The target is a winged helix DNA-binding protein from an Armatimonadota bacterium.

Target sequence: MSQSPDKMEITGWQLVEGVWGFLNVVFDHACPVLDKHGLHQKSLVLLALLNVADTAQELARLLRTPSSSLSYLLKEMEEKGLIERTIDARDKRKFRFVRTPKGDAAHEAGRDAINAAVAERFAALSDDEQRTLKAALPLLHRLQ

Starting nanobody binder, numbered sequentially along the chain: EVQLVESGGGLVQAGGSLRLSCVASGITIEGDMMAWYRQPPGNERDWVATILDDITLYADSVKGRFTVSRDNAKNTLYLQMNSLEPEDTATYYCWDYNNYIWGQGTLVTVSS

The predicted pose of the binder on its target:
């Protein structure tokens, strides 16, 4: 019995290796800028998520990380002056987190460094190849 | 300062059509990956459609009836909704994946 759908046949490992390899190259190129601002991959993403969430519980869920790991990350970022916390006026057992001006600057610089690293890699591709890669982006978001 | 504002919702009979708009201010949405979501009364927010440049994807429940589009000159995202069903009743939200911003929502009510 043969099953040969029109859709691409891939192995899961080939997909993971491709994505992982590209991610490593991008962050490797962005690393000098990230280090300068006291950032790493998770802290950069956390700074962006503060647009839509401000409690440790919400941030842990969005980052897909255990509560203890998130608590450590938030403490590190506070100590670096990237975020600050306030006590929730309605529930004093909870904290709310916001970016500081330093955190805003770090977020912007980190995002720009990632974008520049990706643009540099994409420049080696033809317009059709770049379009193919862009078409995959909405699918990757659906799979999350 | 930065915001997405939906409009065009309202009451419509089953089989009817509506066109929703999402106007962005404080950011430029050209080149962004944008989406429409909806939240039926008493339920969670569900994905409806996504657009990136000329690439579009739709939830199975709306394929063939809904069309997402964008007018970059007007900095506006659209959702054309045809052949509406009572199950399409929801508050509709636009979302910018690049900037992590939700709109305020516009209510669509489809009466049988």
């Amino acid at each position: 019995m043969s099953q040969s759908p029109d859709k691409m046949e891939i192995t899961g490992w080939q997909l993971v290796e491709g994505v992982w390899g590209f991610l490593n190259v991008v962050f490797d190129h962005a690393c000098p800028v990230l280090d300068k601002h006291g950032l790493h991959q998770k802290s950069l993403v956390l700074l962006a998520l503060l647009n839509v969430a401000d409690t440790a519980q919400e941030l842990a869920r969005l980052l897909r990380t255990p509560s203890s790991s998130l608590s450590y990350l938030l403490k590190e970022m506070e100590e670096k002056g990237l975020i600050e916390r306030t006590i929730d006026a309605r529930d004093k057992r909870k904290f709310r987190f916001v970016r500081t001006p330093k955190g805003d600057a770090a977020h912007e610089a980190g995002r720009d460094a990632i974008n520049a690293a990706v643009a540099e890699r994409f420049a080696a591709l033809s317009d059709d190849e770049q379009r193919t890669l862009k078409a995959a982006l909405p699918l990757l978001h659906r799979l999350q | 300062e930065v915001q997405l504002v939906e409009s065009g919702g309202g009451l419509v009979q089953a089989g009817g059509s509506l066109r929703l708009s999402c106007v962005a201010s404080g950011i430029t949405i050209e080149g962004d990956m944008m989406a429409w979501y909806r939240q039926p009364p008493g339920n969670e927010r569900d994905w409806v459609a996504t657009i990136l440049d000329d690439i579009t994807l739709y939830a199975d429940s709306v394929k063939g009836r809904f069309t997402v589009s964008r007018d970059n000159a007007k900095n506006t995202l659209y959702l054309q909704m045809n052949s509406l069903e009572p199950e399409d009743t929801a508050t509709y939200y636009c979302w910018d994946y690049n900037n992590y911003i939700w709109g305020q929502g516009t209510l669509v009510t489809v009466s049988s």

All structures and outcomes here are computed, and none has been measured in an experiment.

## Design 1: position 98

Q: What does N98Y do in the binder's CDR3 loop?

A: It is predicted to strengthen binding. Asn98 makes only a backbone hydrogen bond to the target's Arg111. Tyr98 keeps that bond, packs against Arg111 and hydrogen bonds to the target's Asn115, while the binder's Tyr100 gains contact with target Val52. A flat ring with a hydroxyl tip seems well suited to this polar helical surface. The design becomes the parent sequence, the best so far, on which new designs are built and against which they are compared.

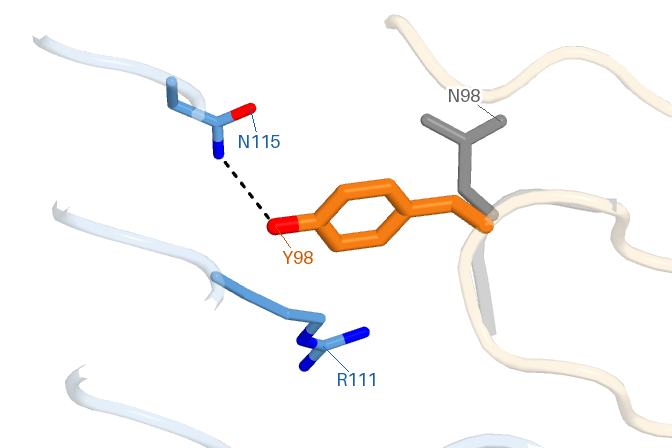
N98Y beside target Arg111 and Asn115, with the old side chain in gray, the new one in orange and target residues in blue. Each close-up shows one of several predicted models, with close polar atoms joined by dashes; only those that persist from model to model count as bonds in the text.

## Design 2: position 33

Q: How does M33E fare in CDR1?

A: It ranks lower than the parent sequence. Met33 lies against the target's Leu137, Pro138 and His141, and with glutamate the complex has no reliable predicted arrangement. Putting a charge on this largely nonpolar patch may be costly in the present sequence. Met33 stays.

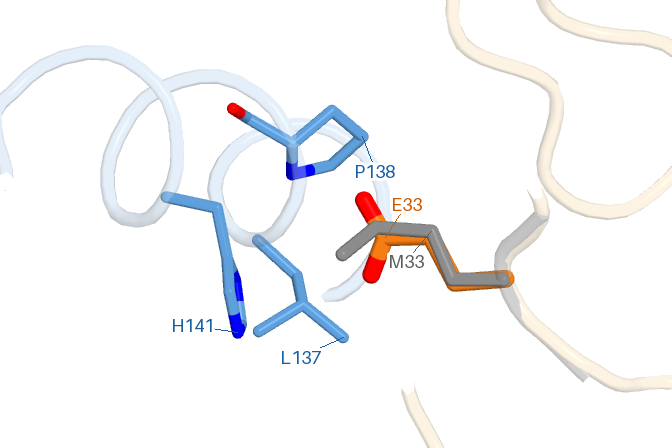
M33E laid onto the earlier design's pose, with target Leu137, Pro138 and His141.

## Design 3: position 31

Q: What comes of G31N, also in CDR1?

A: The ranking is about the same. Neither glycine nor asparagine makes a lasting contact with the target, which fits the lack of change. Gly31 is kept.

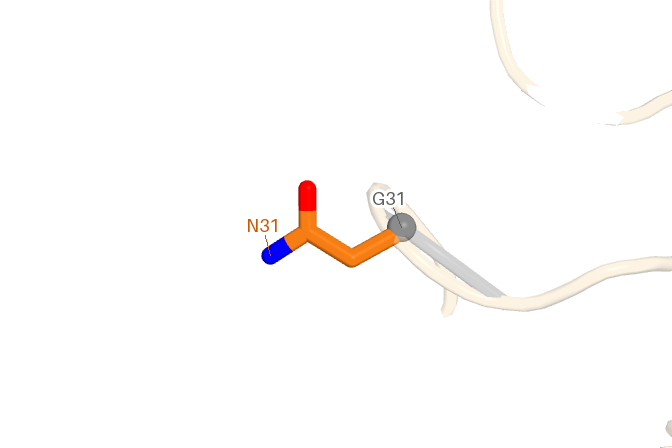
G31N, with no target residue close enough to draw.

## Design 4: position 100

Q: How does the complex respond to Y100D in CDR3?

A: The replacement is predicted to destabilize it greatly. Tyr100 covers the target's Ala48, Leu49 and Val52, and the aspartate design cannot be placed with confidence. A short, charged side chain is probably a poor substitute for a ring on this hydrophobic patch.

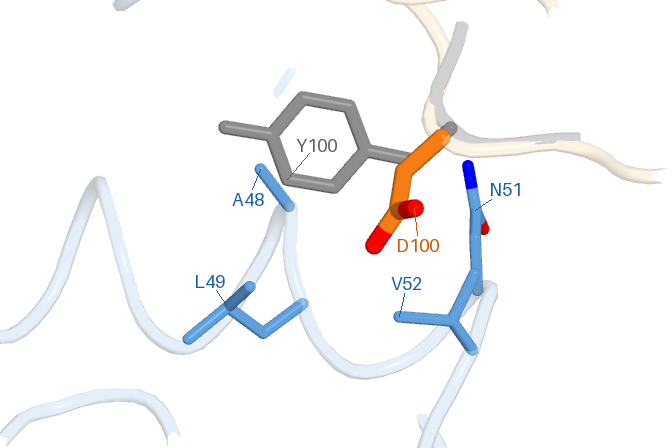
Y100D laid onto the earlier design's pose, with target Ala48, Leu49, Asn51 and Val52.

## Design 5: position 100

Q: And what about Y100W?

A: It comes out behind in the prediction. Trp100 still rests on the target's Ala48 and Leu49 but loses the contact that tyrosine has with Val52. Ring shape apparently matters as well as aromatic character, and Tyr100 stays.

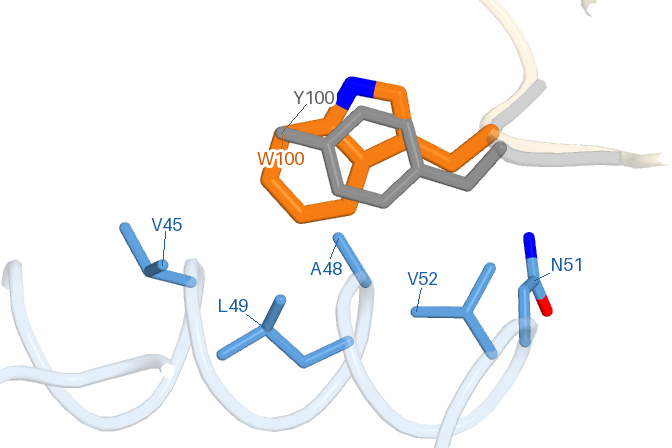
Y100W with target Val45, Ala48, Leu49, Asn51 and Val52.

## Design 6: position 55

Q: What is the effect of I55E in CDR2?

A: This design ranks far lower. Ile55 sits against the target's Ala135, whereas glutamate leaves the binder without a dependable pose. The target's Arg131 and Lys134 are nearby, but the binder's Asp54 and Asp53 already pair with them. Another acid may crowd negative charge into the loop while facing a nonpolar spot. Ile55 is retained.

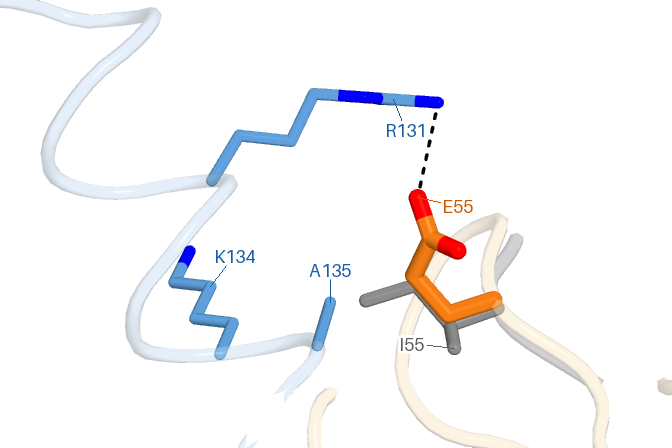
I55E with target Arg131, Lys134 and Ala135.

## Design 7: position 54

Q: Where does D54M leave the design?

A: It is predicted to weaken binding. Asp54 forms a salt bridge with the target's Arg131, and Met54 finds no steady partner. The binder's Ile55 picks up contact with target Lys134, but that apparently does not make up for the lost charge pair. Asp54 remains.

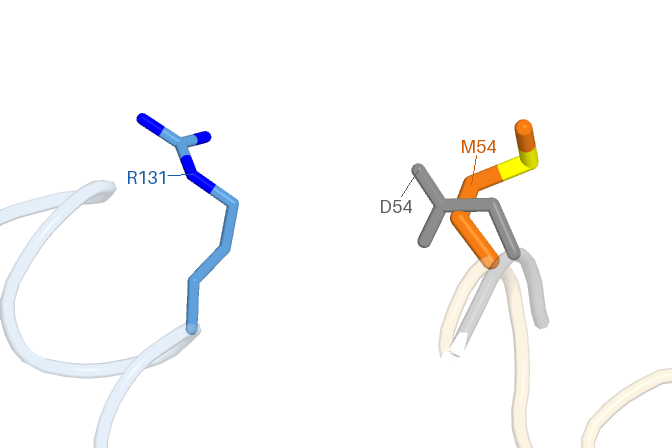
D54M with target Arg131.

## Design 8: position 98

Q: How does Y98W compare with the parent sequence?

A: It comes out far behind in the prediction. Tyr98 packs on the target's Arg111 and hydrogen bonds to both that residue and Asn115, while the tryptophan design yields no trustworthy pose. The bulkier ring, lacking a hydroxyl, may be unable to reproduce that fit. Tyr98 stays.

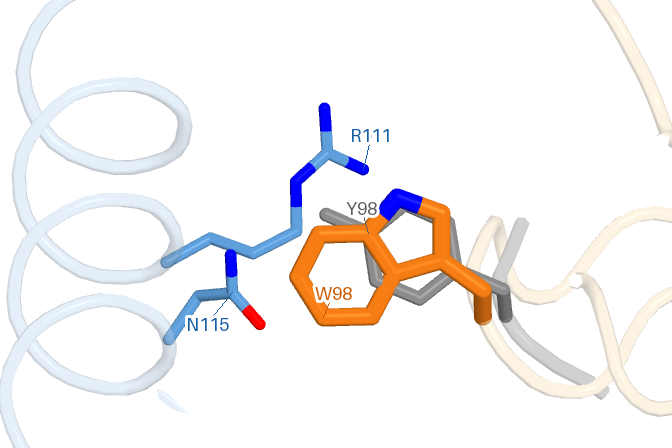
Y98W with target Arg111 and Asn115.

## Design 9: positions 33 and 101

Q: What happens with M33E + I101L, in CDR1 and CDR3?

A: The pair ranks lower, and the binder docks differently. In place of methionine's packing on the target's Leu137, Pro138 and His141, Glu33 hydrogen bonds to the backbone of target Phe95. Position 101 has no steady target contact as either isoleucine or leucine. M33E also ranks lower alone, so I101L evidently does not rescue it, and neither is kept.

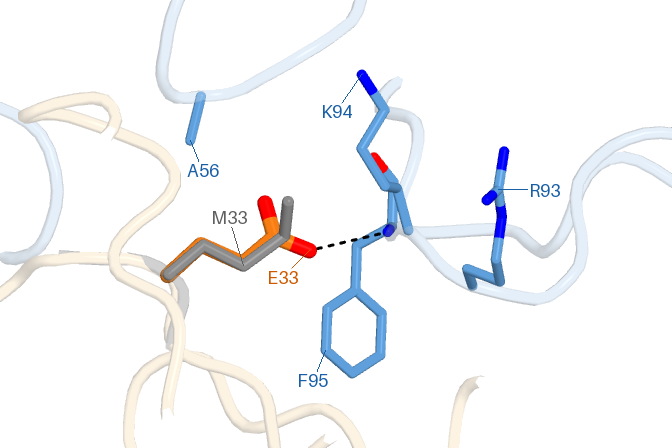
M33E with target Ala56, Arg93, Lys94 and Phe95, the old binder laid onto the new pose.

## Design 10: position 50

Q: What does T50A do in CDR2?

A: It leaves the ranking essentially unchanged. Thr50 packs against the target's Pro138, which the smaller alanine only grazes. The binder's Leu52 also loses contact with Pro138, while its Ile55 gains target Lys134. These shifts may offset each other, and the parent sequence keeps Thr50.

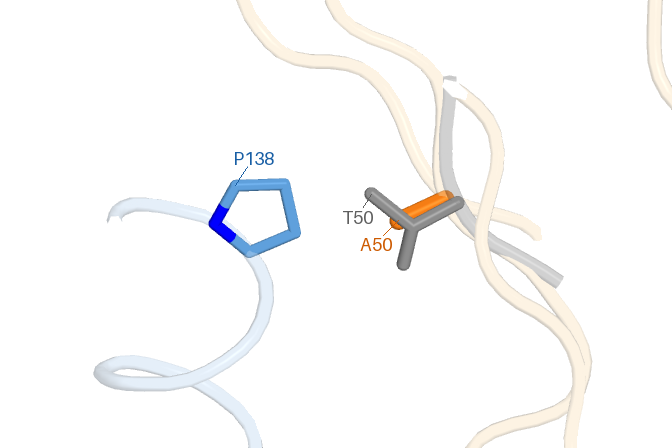
T50A with target Pro138.

## Design 11: position 55

Q: How does I55T fare?

A: It comes out about level in the prediction. Isoleucine's packing on the target's Ala135 gives way to faint contact with Ala135 and Pro138. Since an uncharged, branched threonine is tolerated, the setback with glutamate probably owes more to charge than to lost packing. Ile55 stays.

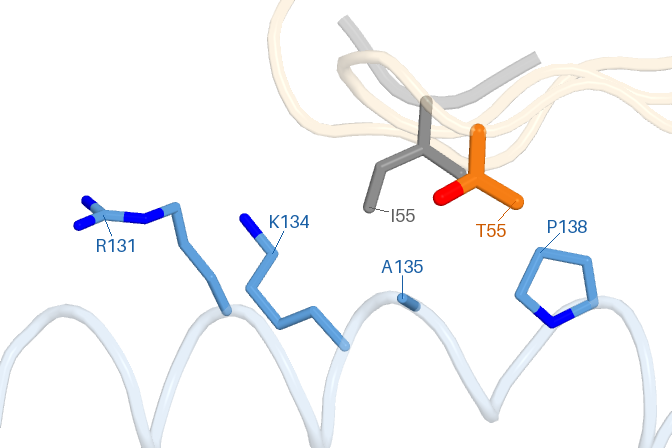
I55T with target Arg131, Lys134, Ala135 and Pro138.

## Design 12: positions 33 and 56

Q: What is the outcome of M33E + T56I, in CDR1 and CDR2?

A: Together they are predicted to destabilize the complex severely. In the parent sequence, Met33 packs on the target's Leu137, Pro138 and His141, and Thr56 has no lasting target contact. The new design has no reliable pose, so contacts cannot show how the loss divides between the replacements. Both are dropped.

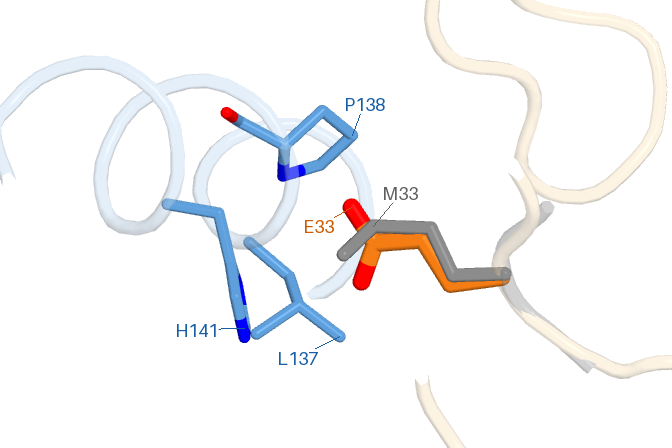
M33E laid onto the earlier design's pose, with target Leu137, Pro138 and His141.

## Design 13: position 52

Q: What follows from L52T in CDR2?

A: Binding is predicted to weaken sharply. Leu52 nestles against the target's Lys134, Leu137 and Pro138, and with threonine no convincing placement emerges. The shorter, more polar side chain probably cannot fill this hydrophobic spot along the helix. Leu52 is kept.

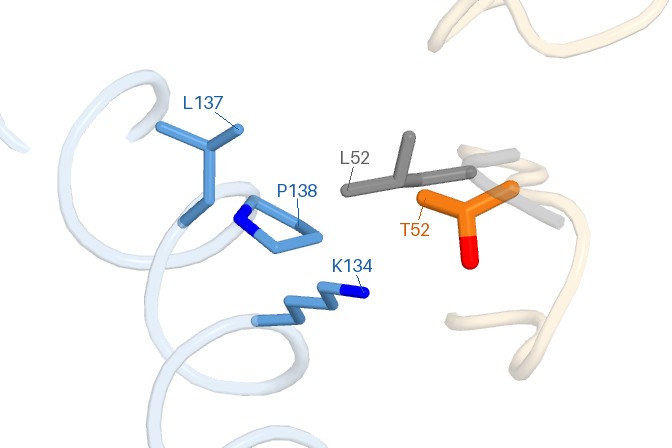
L52T with target Lys134, Leu137 and Pro138.

## Design 14: positions 54 and 57

Q: How does D54L + L57Y, both in CDR2, compare?

A: It ranks about the same as the parent sequence. Leu54 gives up the salt bridge to the target's Arg131. Tyr57 keeps leucine's packing on target Pro138 and Leu139 and adds a hydrogen bond to the backbone of Ala135. Elsewhere, the binder's Ile55 gains target Lys134 and its Tyr100 loses target Val52. Gains and losses may cancel, but neither replacement is tested alone. Neither is carried forward.

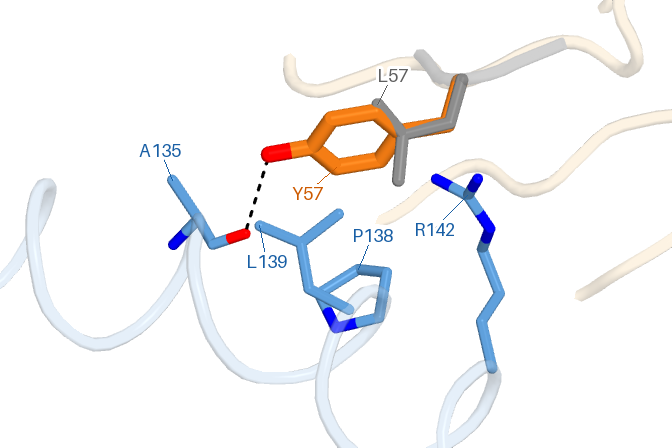
L57Y with target Ala135, Pro138, Leu139 and Arg142.

## Design 15: positions 31 and 33

Q: What does G31N + M33E do in CDR1?

A: The pair comes out ahead in the prediction and becomes the parent sequence. Glu33 packs on the target's Leu137, Pro138 and His141 as methionine does, and adds a hydrogen bond to His141. The binder's Asn99 also gains a hydrogen bond to target Arg111. Position 31 still has no steady target contact.

Alone, G31N is neutral and M33E ranks lower, so the gain belongs to the combination. Replacing flexible glycine may shape the loop so that glutamate's carbon chain can pack while its tip reaches the histidine, though the contacts do not establish this.

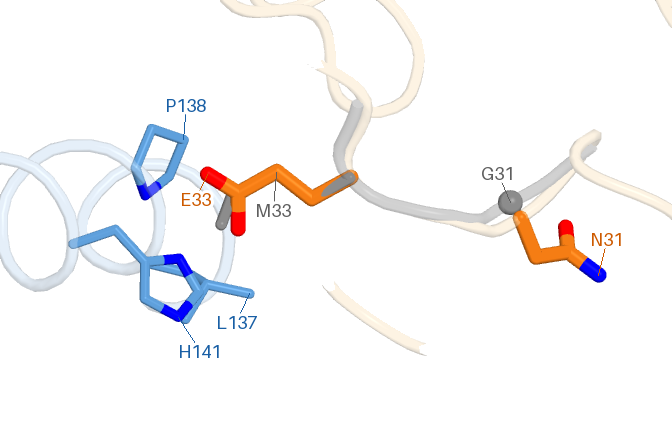
G31N + M33E with target Leu137, Pro138 and His141.

## Design 16: position 28

Q: What is the effect of T28D in CDR1?

A: The prediction hardly moves. Neither threonine nor aspartate engages the target steadily, so the added charge probably has little to interact with. Thr28 stays.

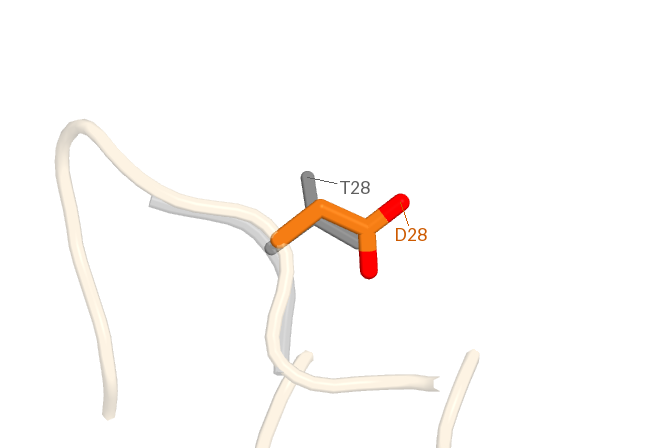
T28D, with no target residue close enough to draw.

## Design 17: position 55

Q: How does the current parent sequence take I55D?

A: The design ranks far lower and adopts a different pose. Ile55 packs on the target's Lys134 and Ala135, whereas Asp55 forms a salt bridge with target Arg85 and lies against Phe95. As with glutamate, negative charge seems unwelcome at the original site, and a salt bridge elsewhere does not compensate. Ile55 is retained.

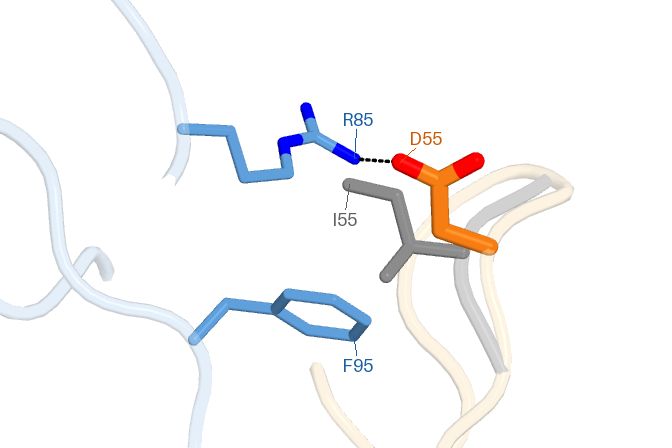
I55D with target Arg85 and Phe95, the old binder laid onto the new pose.

## Design 18: position 57

Q: What comes of L57I in CDR2?

A: It is predicted to stabilize the complex and is carried forward. Leu57 touches the target's Pro138 and Leu139, while Ile57 packs only on Pro138, so the contacts do not explain the gain. Isoleucine's branching close to the backbone might suit the local structure better.

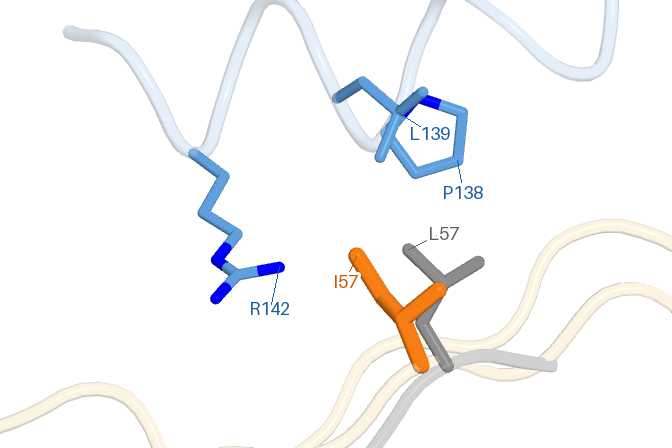
L57I with target Pro138, Leu139 and Arg142.

## What the target wants

The best design overall carries G31N + M33E + L57I + N98Y. It ranks far higher than the starting nanobody, and its predicted interface is moderately confident.

Final sequence: EVQLVESGGGLVQAGGSLRLSCVASGITIENDEMAWYRQPPGNERDWVATILDDITIYADSVKGRFTVSRDNAKNTLYLQMNSLEPEDTATYYCWDYYNYIWGQGTLVTVSS

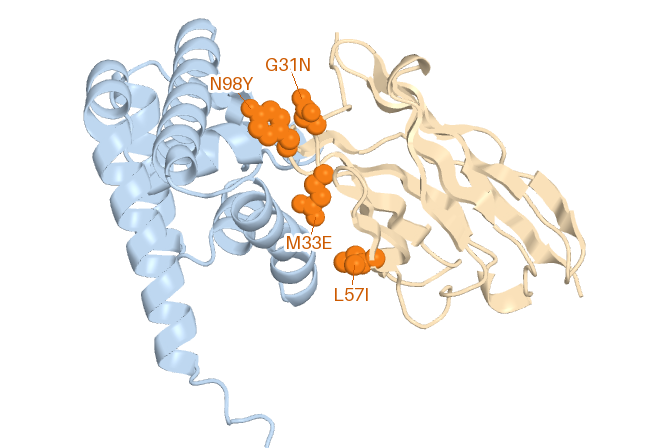
The whole final complex, with the target in pale blue, the binder in pale orange and side chains that differ from the start as orange spheres.

Along the target's helical stretch from Arg131 to Arg142, the predictions favor nonpolar packing around Pro138, bordered by charge pairs. The binder's Leu52 appears central, isoleucine is preferred to leucine at 57, and position 55 accepts uncharged isoleucine or threonine. The binder's Asp53 and Asp54 pair with target Lys134 and Arg131. Binder Glu33, which hydrogen bonds to target His141, is favored only in the company of Asn31.

In CDR3, the predictions favor tyrosine at both 98 and 100, the first meeting the target's Arg111 and Asn115 and the second covering its Ala48, Leu49 and Val52. Binder Asn99 hydrogen bonds to target Asn51 and Arg111. The binder's Trp47, Trp95 and Tyr97 pack on target Arg142, Val52 and His141 respectively, though they, like Asp53 and Asn99, are never varied. Binder positions 28 and 50 tolerate the replacements tried.

The predictions disfavor acids at binder positions 55 and 100, tryptophan at 98 or 100, threonine at 52, glutamate at 33 while Gly31 remains, and giving up the Asp54 salt bridge without a compensating change.